Biochemist: The target is a DUF3280 domain-containing protein from Roseibium: MRGFIAALTSIAMMSAASAEGLRHGAKVAFLGLGFVDMSTEGAYNGVRADETERLALVERLVEQRFLDEGLMLVDLAPIENKLANIANPGQCYGCDIRFGQTLGADYAVAGSVHKISNLIVSMNLSVKDVRTGEILRAMAVDVRSNTDTSWRRGMTYILKNGVFRD

The starting nanobody is: QVKLEESGGGLVQAGGSLRLSCAASGSTLSSYDMGWFRQAPGKEREFVADIEWRTGTTYYADSVKGRFTIYRDNYKNTVYLQMNSLKPEDTAVYYCNAFDEDTFEDYWGQGTQVTVSS

Here is the predicted structure of the unmutated complex.
Amino acid sequence: MRGFIAALTSIAMMSAASAEGLRHGAKVAFLGLGFVDMSTEGAYNGVRADETERLALVERLVEQRFLDEGLMLVDLAPIENKLANIANPGQCYGCDIRFGQTLGADYAVAGSVHKISNLIVSMNLSVKDVRTGEILRAMAVDVRSNTDTSWRRGMTYILKNGVFRD
Amino acid sequence: QVKLEESGGGLVQAGGSLRLSCAASGSTLSSYDMGWFRQAPGKEREFVADIEWRTGTTYYADSVKGRFTIYRDNYKNTVYLQMNSLKPEDTAVYYCNAFDEDTFEDYWGQGTQVTVSS
């Protein structure tokens, strides 16, 4: 029964900031995805190993898509220690822009995965212009299950329709 | 709306092979992931394999890697699942799934029974 999509609680935020696509050859600081476990199950059992592995798989999917689109990923080593102290680079009150500036990137990219329950996971990704601080692309989606397939499909949707849309 | 029709299920002995087919109609498939889930009695539906129509990229559940192969025929709008080295644990109703990457919607076939006897 498909009755569980009765109202997506997250709304895709349409980017209205740019009519142009991301520049070919531009430098991207992909700061990763935060994991925010809001579930009762997670509060009781902690973060599961499969969820840690799944986050890494989705991060690699993001990286590969940026490379496939002709952008360059900058090395995060210069900020590694500072980034390790950030629980969620997708909501860090401007740390993404400051890290992007330190790394010499043109774009700062970060997001998060919010586990609402084993049935509902929300994910988001944003792309910001490091020089202006402007959000160029942003999208969030809810997915119906906590599986490798659902997380992959959710991030693929964000990348195709939110970040790299025609 | 995409309509999906599965075929190719049946009874087979352990170690045998089957090929499932899922023909799609009613839409172009360029934005779709197409593939297969399965459901054994009393168990939740689980992912088996899918293929991104545009790129040909495939994904497999760990339990079927190396035994099952998914592939497509662009002219027939059909996805196939070649199932080799079948085990009794593969017994399930197999459902074709089409997931539209552009609209975030999916469609399901009615299912085809696969039964693997010892």

Structural biologist: Every structure and binding outcome here is predicted rather than measured.

Biochemist: Numbering straight along each chain, what does D102->E in the binder's CDR3 do?

Structural biologist: It scores below the parent, our starting design. Glutamate keeps the charge and reaches further, but neither version is placed confidently on the target, so contacts offer no explanation.

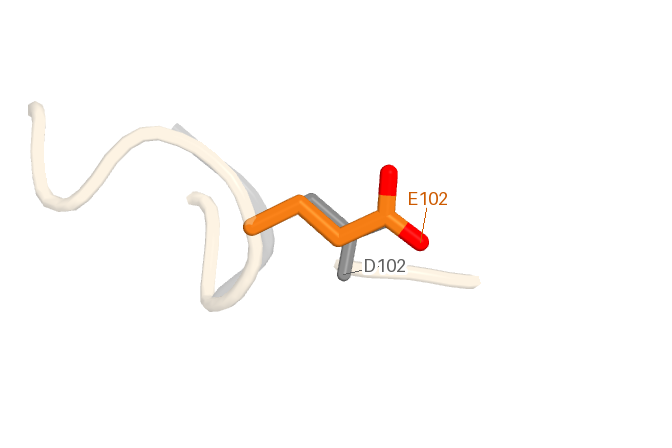
D102->E, parent overlaid on the new pose, with the old side chain gray and the new orange; target residues, otherwise blue, are too distant to draw. Here and below, any dashes link polar atoms that lie close in one sampled model; the text follows the consensus of the predictions, so the two can differ.

Biochemist: What about S31->W in CDR1?

Structural biologist: That is a predicted loss. A small hydroxyl side chain becomes a large aromatic one, and the binder still has no reliable pose.

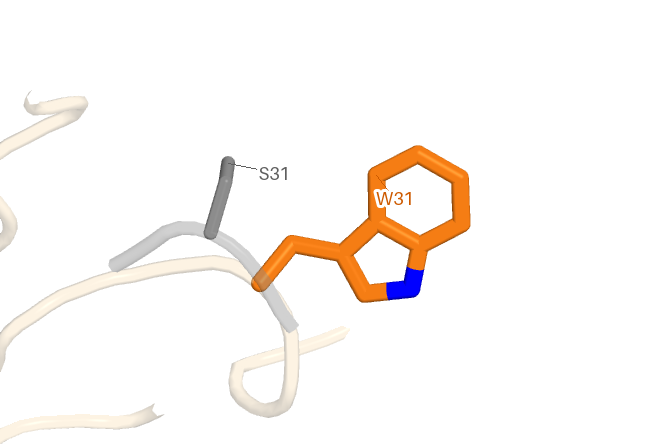
S31->W, parent overlaid on the new pose, with no target residue nearby.

Biochemist: And D50->G in CDR2?

Structural biologist: It is computed to be unfavorable. Glycine removes a negative charge and loosens the backbone, but with the docking uncertain I can't say which matters.

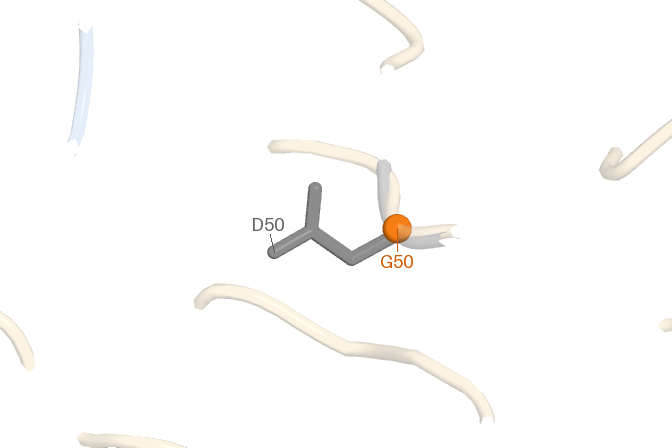
D50->G, parent overlaid on the new pose, with no target residue in range.

Biochemist: How does F99->W in CDR3 fare?

Structural biologist: The design is less likely to bind, by the model. The ring system grows, without any dependable interface emerging.

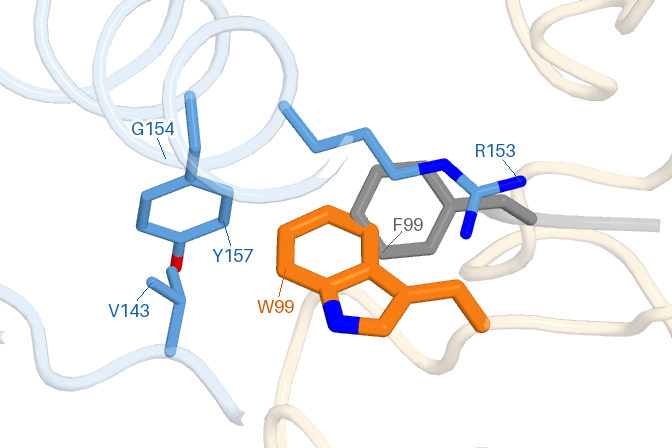
F99->W beside target V143, R153, G154 and Y157.

Biochemist: And F99->H?

Structural biologist: It scores below the parent. A smaller, more polar ring also leaves the binder's placement unresolved.

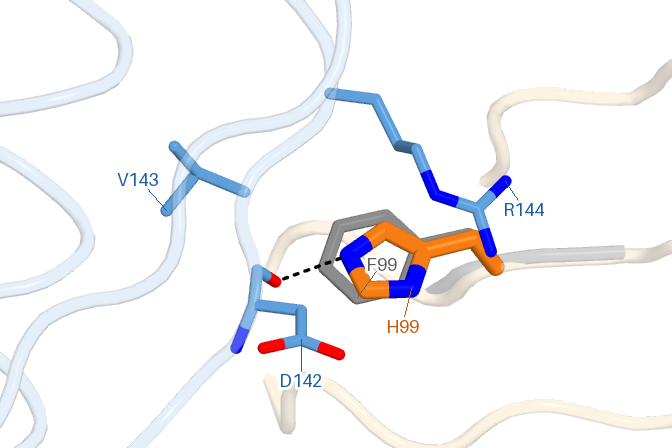
F99->H, parent overlaid on the new pose, with target D142, V143 and R144.

Biochemist: What happens with N97->T, at the base of CDR3?

Structural biologist: It is predicted to be damaging. An amide gives way to a branched hydroxyl side chain, with no trustworthy contacts to compare.

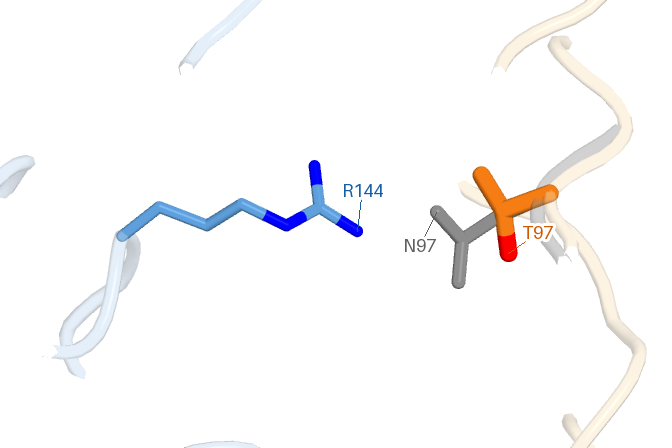
N97->T, parent overlaid on the new pose, with target R144.

Biochemist: What about D102->G?

Structural biologist: Another predicted loss. CDR3 sheds an acid and gains flexibility, while the pose remains uncertain.

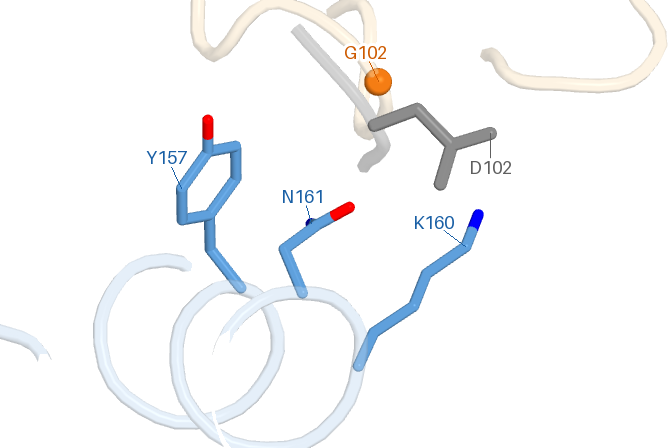
D102->G with target Y157, K160 and N161.

Biochemist: And D102->T?

Structural biologist: That is computed to be unfavorable too. Aspartate outscores a longer acid, glycine and now a neutral polar residue, though no reliable pose shows why.

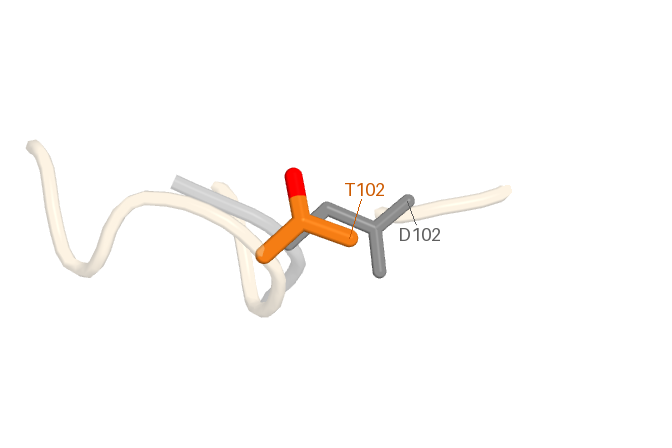
D102->T, parent overlaid on the new pose, with no target residue close by.

Biochemist: What does F99->I give?

Structural biologist: A design that scores below the parent. Isoleucine stays hydrophobic without the ring, and the docking stays doubtful.

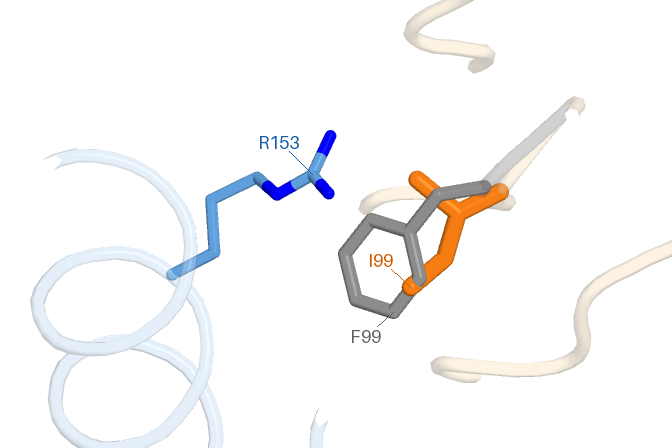
F99->I, parent overlaid on the new pose, with target R153.

Biochemist: And F99->Y?

Structural biologist: Binding is less likely, by the model. Tyrosine adds only a hydroxyl to the ring, and there is no settled interface to interpret.

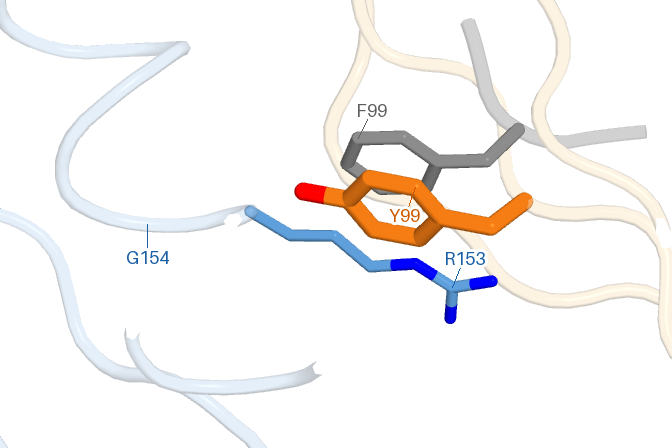
F99->Y beside target R153 and G154.

Biochemist: How about E105->R in CDR3?

Structural biologist: The charge reversal is predicted to be damaging. Neither version docks convincingly, so I can't blame a particular repulsion. The starting design remains the parent.

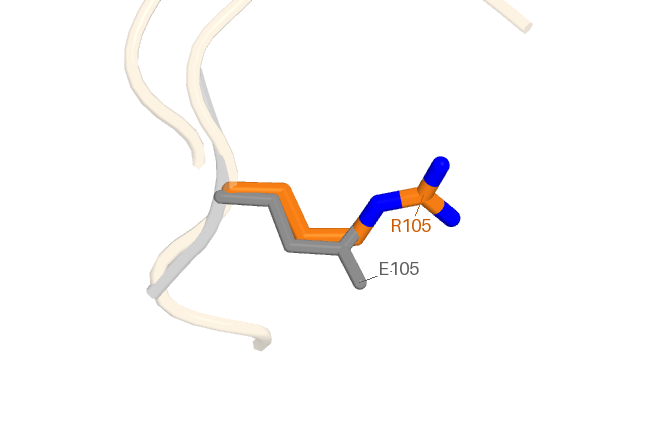
E105->R, parent overlaid on the new pose, with no target residue near enough to show.

Biochemist: What does F99->L give?

Structural biologist: A large predicted gain, and this design becomes the parent. The binder now takes a confident pose, although its L99 only grazes target R153. That contact hardly explains the gain. Since isoleucine and the other rings all score below phenylalanine, I infer that shape matters: leucine has no ring and branches further from the backbone than isoleucine, which may let CDR3 settle against the target.

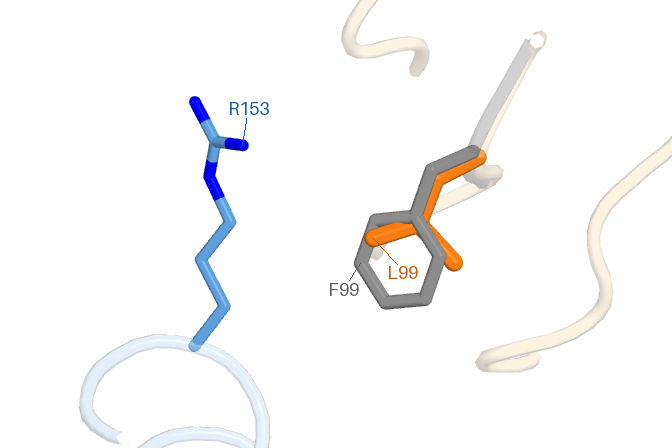
F99->L, previous parent overlaid on the new pose, with target R153.

Biochemist: With L99 carried forward, what does T103->R in CDR3 do?

Structural biologist: It is predicted to be advantageous, and is kept. Threonine and arginine both merely brush target Y157, so the contact changes lie elsewhere. Binder framework residue E44 now rests against target L119 and hydrogen-bonds to its backbone. Target R144 gains a salt bridge with binder D50, while losing one with binder D106 and its packing against binder W108. The benefit may come from this resettling of the interface.

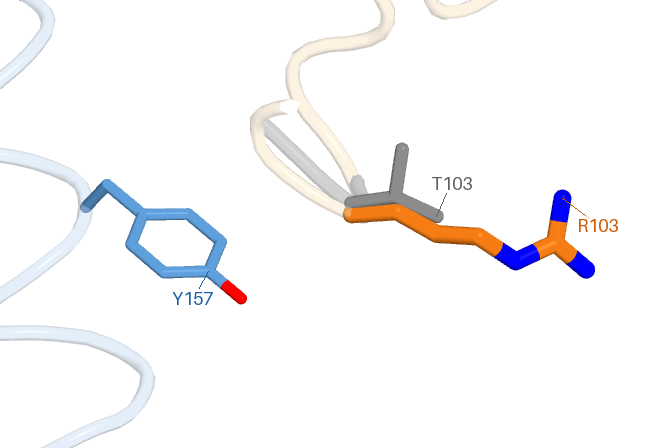
T103->R beside target Y157.

Biochemist: On the parent with L99 and R103, what about F104->E in CDR3?

Structural biologist: It scores far below the parent. Binder F104 lies against target V141 and V143 on a strand, and R153, G154 and Y157 on a helix. With glutamate, the confident pose disappears. That largely nonpolar patch probably suits a broad ring, whereas burying a carboxylate is costly even with an arginine nearby.

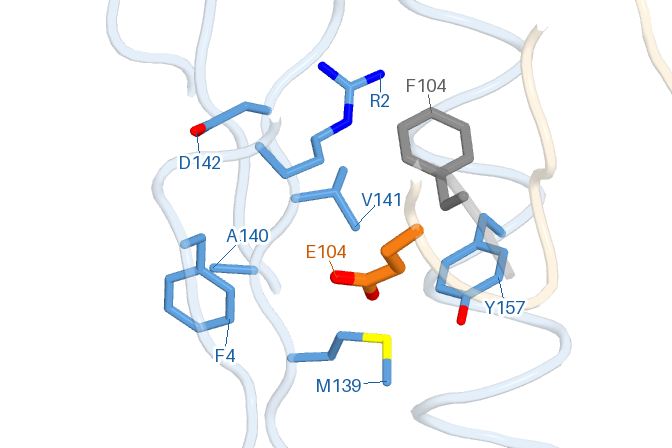
F104->E, overlaid on the parent's pose, with target residues including V141, D142 and Y157.

Biochemist: And A98->L, also in CDR3?

Structural biologist: A large predicted loss. Alanine lightly touches target R144, whereas leucine makes no consistent target contact, and binder E101 loses its salt bridge to target R153. The added bulk may displace the loop from its base.

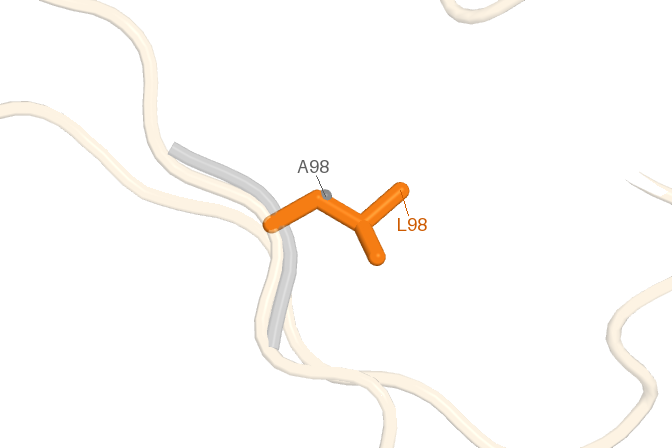
A98->L, with no target residue within drawing range.

Biochemist: What happens with L99->I?

Structural biologist: The design is far less likely to bind, by the model. In this parent, L99 sits against target R144, while the isoleucine version has no reliable pose. The two are isomers, so size and hydrophobicity barely change. Isoleucine fares poorly in both backgrounds, suggesting that branching next to the backbone fits badly here.

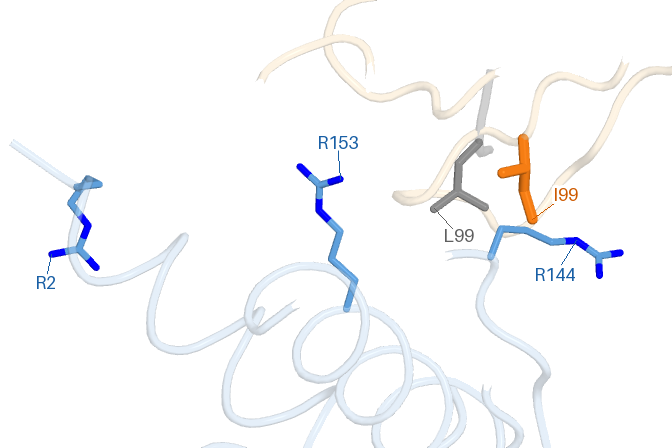
L99->I with target R2, R144 and R153.

Biochemist: What about Y107->V, at the end of CDR3?

Structural biologist: It scores above the parent and is carried forward. Neither residue holds a steady contact with the target. Instead, target R144 regains its salt bridge with binder D106, giving up the one with binder D50 along with its hydrogen bond and packing with binder N97. The smaller side chain may help position neighbouring D106. That bridge alone is an incomplete explanation, since T103->R loses it and still gives a predicted gain.

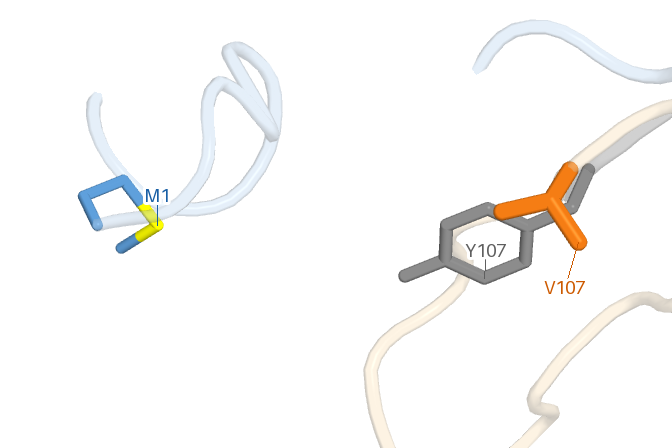
Y107->V with target M1.

Biochemist: On the parent with L99, R103 and V107, what does F104->V do?

Structural biologist: It is computed to be strongly unfavorable. Phenylalanine again covers target V141, V143, R153, G154 and Y157, and with valine the binder can't be placed confidently. Taken with the glutamate result, this suggests that the patch needs a side chain both nonpolar and large enough to span strand and helix.

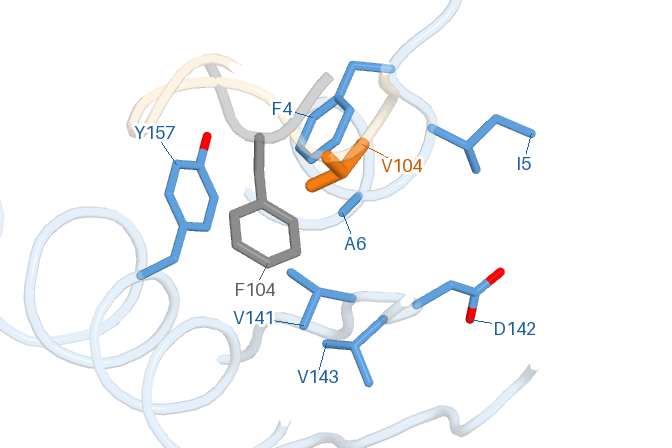
F104->V, overlaid on the parent's pose, with target residues including V141, V143 and Y157.

Biochemist: Which design is best overall?

Structural biologist: The one combining F99->L, T103->R and Y107->V. It scores far above the start and has a confident predicted interface. Its sequence is: QVKLEESGGGLVQAGGSLRLSCAASGSTLSSYDMGWFRQAPGKEREFVADIEWRTGTTYYADSVKGRFTIYRDNYKNTVYLQMNSLKPEDTAVYYCNALDEDRFEDVWGQGTQVTVSS

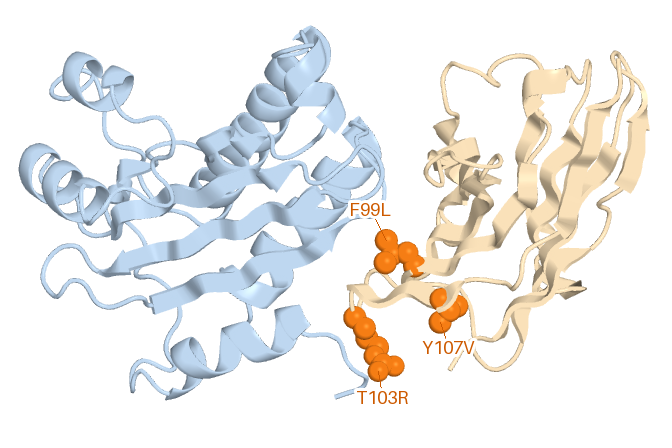
The whole final complex, target pale blue and binder pale orange, with side chains that differ from the start as orange spheres.

Biochemist: So what does this target want from a binder?

Structural biologist: The predictions favor an aromatic anchor, binder F104, on the patch between target V141, V143 and Y157, together with acids facing the target's arginines. Binder D33, D50, E52 and E101 form salt bridges with target R153. Binder E52 also pairs with target R152, and binder D106 with target R144. In CDR2, Y59 lies against target T149 and hydrogen-bonds to target R152.

The framework takes part too. Binder F37, E44 and R45 gather around target L119, with E44 hydrogen-bonding to that residue's backbone and to target S117. Binder F37 also meets target R144, and binder F47 covers target T147. Most of these acidic and framework positions are never varied, so their importance is inferred from the pose.

Within CDR3, the predictions favor leucine at 99, a small alanine at 98, arginine at 103 and valine at 107, probably for how they seat the loop more than for what they touch. They argue against leucine's bulk at 98, rings or isoleucine at 99, and trading the phenylalanine at 104 for an acid or a small hydrophobic side chain.